User: What surface does the binder cover on this UPF0236 family transposase-like protein from Heyndrickxia?

Target: MDIISIIARLLKDTKSLIEFEEQVKILIQNAFTQWVGEIFETLDKTIKQKKLEDGWEYCRSDNRSIQFLFGNVTFKRSLMHDQKGNSHYPLDEWLGLVPHQRYSPLVELKVAELASENTYRKVADILKEWTAVSLSHTTVGNMVKHVGKTQAEADKALVEELEIAVSLPEGKK

Starting minibinder: DKIEKIIDRMFKFYEKILDLLIYYLLKKKSGNEDDEEIVKELYNKLKKKLKDFKKEMKKAVKEINKNL

Advisor: Its two helices cover a largely hydrophobic, helical surface, including target I28, F32, W35 and I39, with W94 and L162 farther out. All structures and binding outcomes here are computed by prediction, not measured.

User: In the first trial, how would a binder carrying Y14F fare?

Advisor: Far better, the predictions say, so it becomes the parent sequence, the best design so far. On the first helix, tyrosine lies against target I28, Q29 and F32. Phenylalanine keeps these and adds K25. Shedding the hydroxyl probably spares a polar group from burial in greasy surroundings.

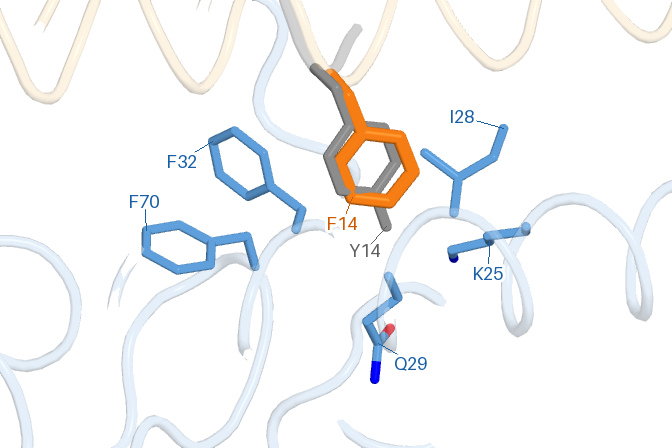
Y14F beside target K25, I28, Q29 and F32, with the old side chain gray, the new one orange and target residues blue. These views use one predicted model apiece and draw its polar contacts as dashes; the discussion ignores those that don't recur across predictions.

User: Does N32D tend to improve or spoil binding?

Advisor: It is predicted to spoil it, so asparagine stays. Neither residue steadily touches the target from this binder loop. Binder F13 and Y23 lose contacts elsewhere, but the link to the added charge is unclear.

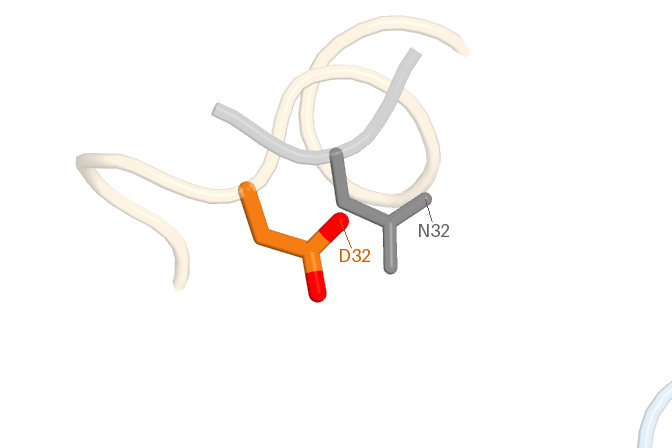
N32D, with no target residue near enough to draw.

User: Does the F53W variant bind more or less avidly than the parent sequence?

Advisor: Much less avidly, by prediction, and it is dropped. Both rings sit on the second helix, among target I3, L27, I28, A31 and W35. The larger indole may fit this hollow awkwardly, and binder L18 loses its contact with target F32.

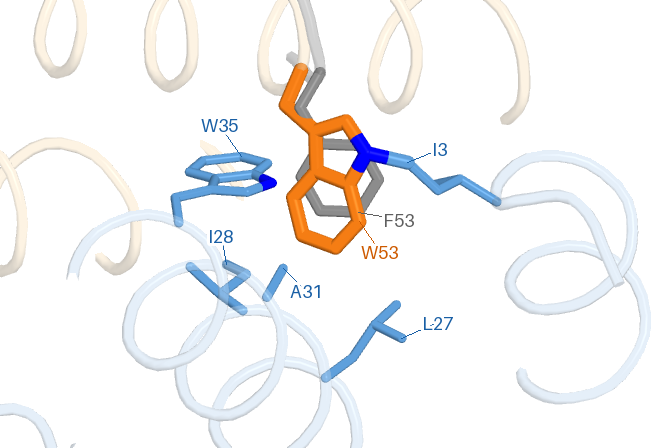
F53W among target I3, L27, I28, A31 and W35.

User: Should I expect L46I to leave binding intact or change it?

Advisor: Expect a large change for the worse, so leucine stays. From the second helix it meets target W35, V36 and I39, and isoleucine even adds F32. Branching next to the backbone may suit the helix or the local fit poorly.

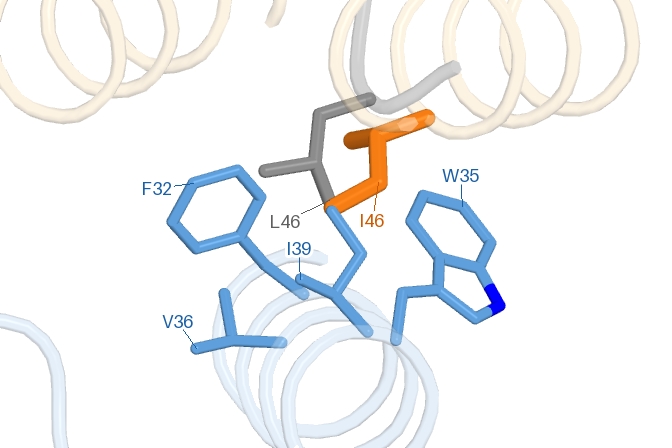
L46I with target F32, W35, V36 and I39.

User: Would M10E make a stronger or weaker candidate?

Advisor: Stronger, as modelled, and it joins the parent sequence. Both side chains rest on target E21, V24 and K25 from the first helix. Glutamate brings a like charge close to E21, which would normally be unfavorable, so the contacts leave the gain unexplained.

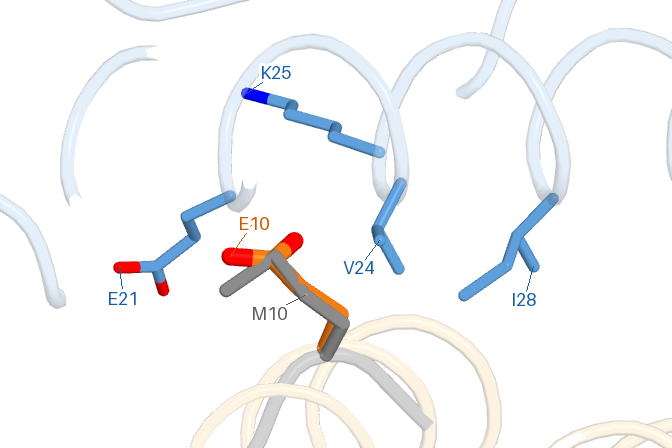
M10E near target E21, V24 and K25.

User: L46Y: keep or toss?

Advisor: Either, as predicted binding is about the same, and leucine remains. Tyrosine retains target W35 and I39, gives up V36 and hydrogen-bonds to E38. Since a large ring is tolerated, isoleucine's trouble is more plausibly its shape.

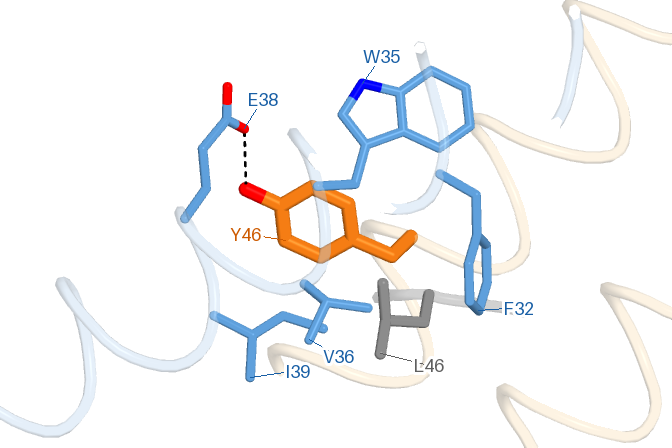
L46Y with target W35, V36, E38 and I39.

User: Were the binder to carry I7V, how would it fare?

Advisor: Likely on par, so the parent sequence stands. Neither side chain at this first-helix position holds a steady target contact, which may be why trimming a carbon matters little.

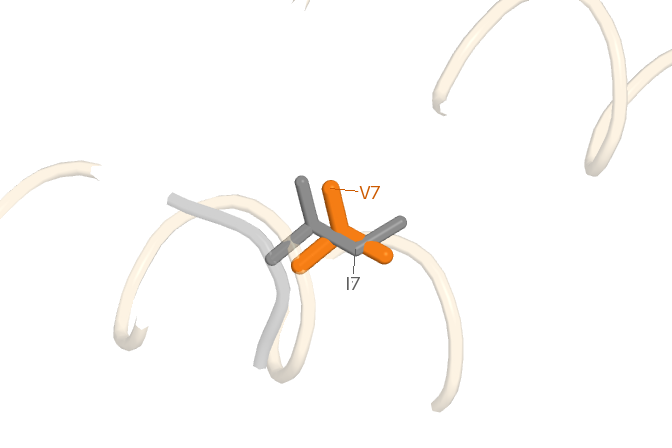
I7V, with no target residue within drawing range.

User: Does K28Q tend to help or harm binding?

Advisor: Neither, in the predictions, and it is not adopted. Lysine, late in the first helix, has no lasting partner on the target. Glutamine hydrogen-bonds to the backbone of target L95, perhaps only replacing a bond to water.

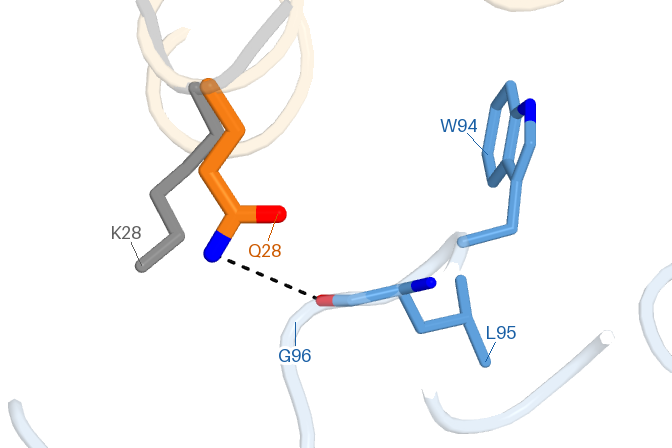
K28Q near target W94, L95 and G96.

User: Does the I3F variant bind more or less avidly?

Advisor: About equally, by prediction, so isoleucine stays. At the start of the first helix it touches target L11 and F20. Phenylalanine also reaches L17, suggesting spare room but little reward for filling it.

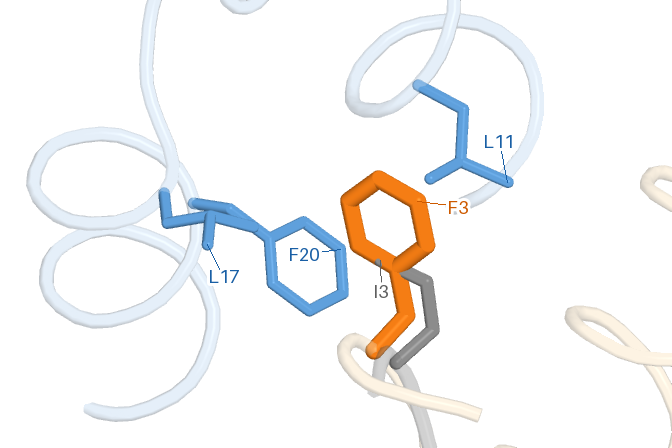
I3F against target L11, L17 and F20.

User: Should I expect F13Y to leave binding intact?

Advisor: Yes, expect it roughly intact, and the parent sequence is unchanged. Phenylalanine on the first helix leans on target L168, whereas tyrosine only grazes K25 and W130. The L168 contact therefore looks dispensable.

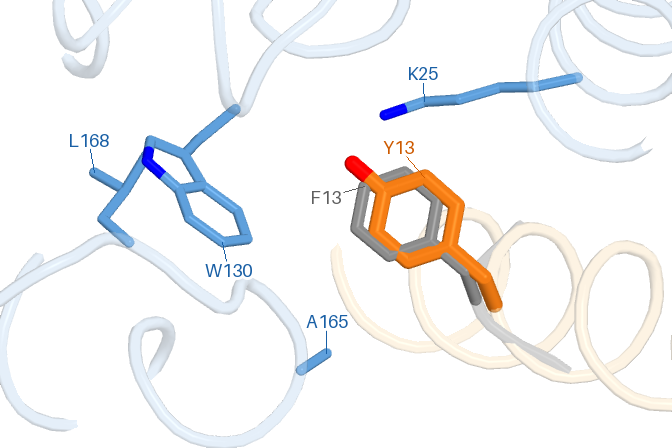
F13Y with target K25, W130, A165 and L168.

User: Would F14Y be a stronger or weaker candidate?

Advisor: Weaker, as computed, so phenylalanine stays. Tyrosine still meets target I28, Q29 and F32 but loses K25. This reversal supports the idea that the site prefers a ring without a hydroxyl, with binder E10 present too.

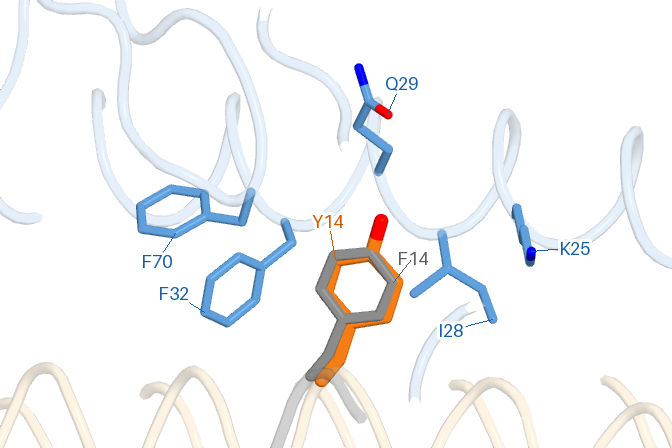
F14Y beside target K25, I28, Q29 and F32.

User: Keep or toss I38L?

Advisor: Either, since modelled binding hardly moves, and isoleucine is retained. It touches target W94 from the second helix. Leucine adds L43 and T46, yet the wider reach brings no evident benefit.

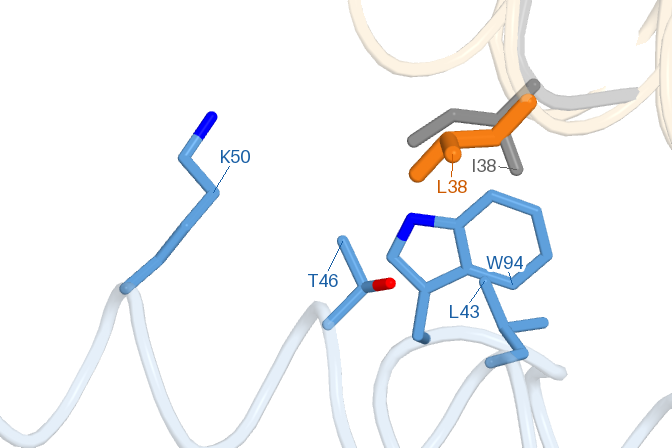
I38L with target L43, T46 and W94.

User: How would a binder with I3M fare?

Advisor: Likely level with the parent sequence, which stands. Methionine covers target L11 and F20 just as isoleucine does. This patch seems to accept hydrophobic side chains of quite different shapes.

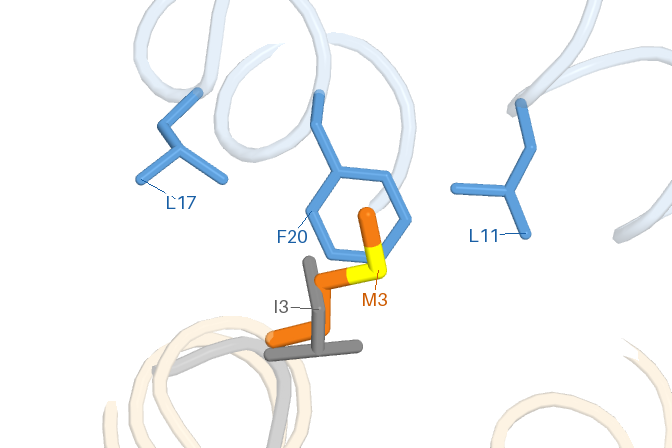
I3M against target L11, L17 and F20.

User: Does E10R tend to improve or spoil binding?

Advisor: It is predicted to do neither, so glutamate stays. Arginine keeps target E21, V24 and K25, and replaces the like-charge pairing with a salt bridge to E21. Opposite charges fare alike, so the advantage over methionine may lie in polarity rather than the sign of the charge.

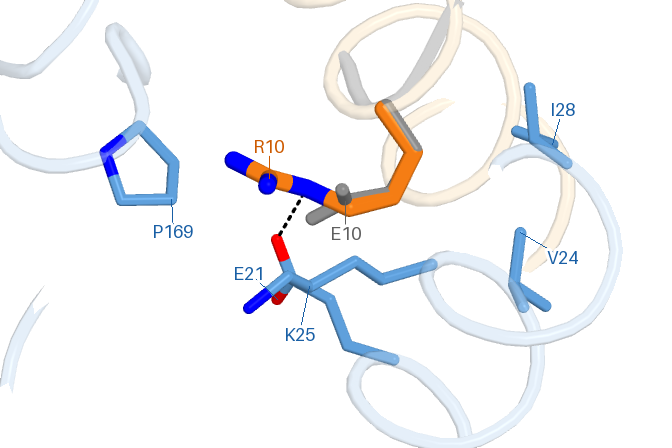
E10R near target E21, V24 and K25.

User: Does the I38V variant bind more or less avidly?

Advisor: About as avidly, the predictions suggest, and it is set aside. Valine still touches target W94, so a small hydrophobic side chain appears to be enough here.

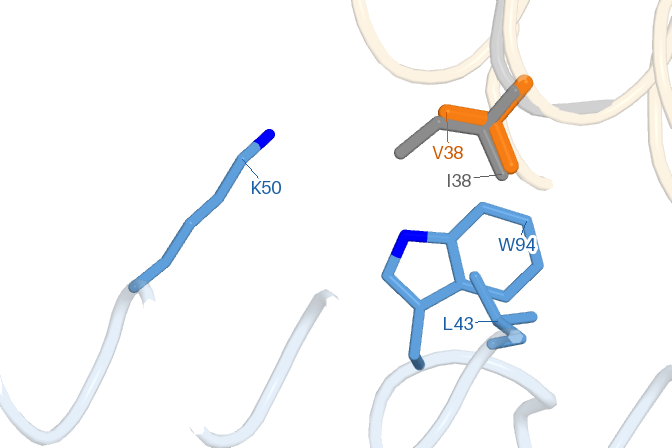
I38V with target L43, K50 and W94.

User: Should I expect F53V to change binding?

Advisor: Yes, expect it to be far worse, so phenylalanine remains. The ring spans target I3, L27, I28, A31 and W35, while with valine the binder cannot be placed reliably, leaving no contacts to compare. Valine is probably too small for the hollow, just as tryptophan may be too large.

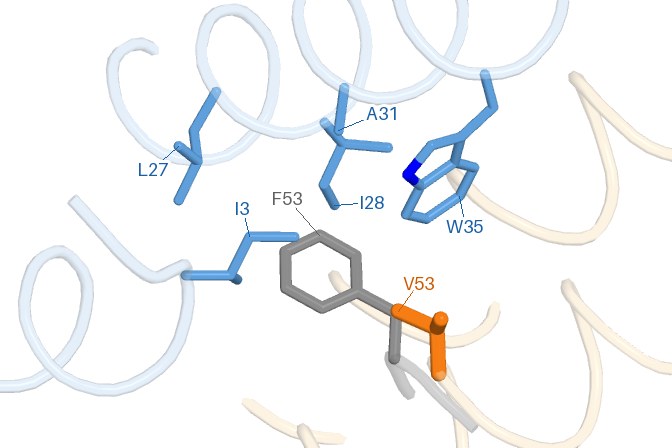
F53V with target I3, L27, I28, A31 and W35.

User: Would K45R be a stronger or weaker candidate?

Advisor: Neither, as it is predicted to be about equivalent, and lysine stays. Lysine brushes target I39 and T42 from the second helix, while arginine settles against I39. Elsewhere binder K27 gains a salt bridge with target E161, without apparent advantage.

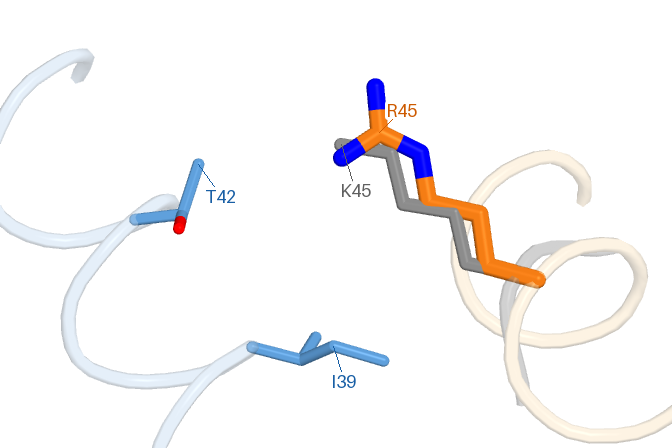
K45R beside target I39 and T42.

User: Which design is best overall?

Advisor: The one carrying Y14F and M10E. It is predicted to bind far better than the starting design, with a confidently modelled interface.

Final binder: DKIEKIIDREFKFFEKILDLLIYYLLKKKSGNEDDEEIVKELYNKLKKKLKDFKKEMKKAVKEINKNL

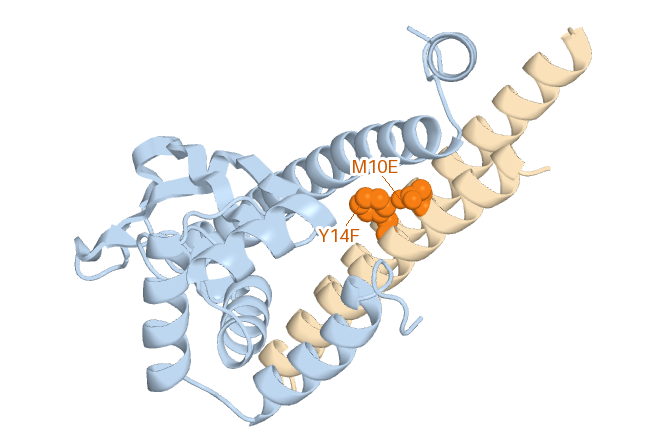
The final complex, with the target pale blue, the binder pale orange and the side chains changed from the start as orange spheres.

User: What does this target want from a binder?

Advisor: The predictions favor a hydrophobic center with carefully matched shapes. They prefer phenylalanine at binder position 14, against target I28 and F32, and at 53, among target L27, A31 and W35. Position 46 takes leucine or tyrosine beside target W35 and I39. At position 10, glutamate does better than methionine, and arginine does about as well as glutamate.

Binder positions 3 and 38 accept varied hydrophobic side chains, and extra contacts there, or at 28 and 45, bring no predicted gain. Binder L50 on target F32 and W35, and the hydrogen bonds from binder K29 and D35 to target W94, are also part of the modelled interface, though untested by swaps. In the binder, the predictions argue against tyrosine at 14, tryptophan or valine at 53, isoleucine at 46 and aspartate at loop position 32.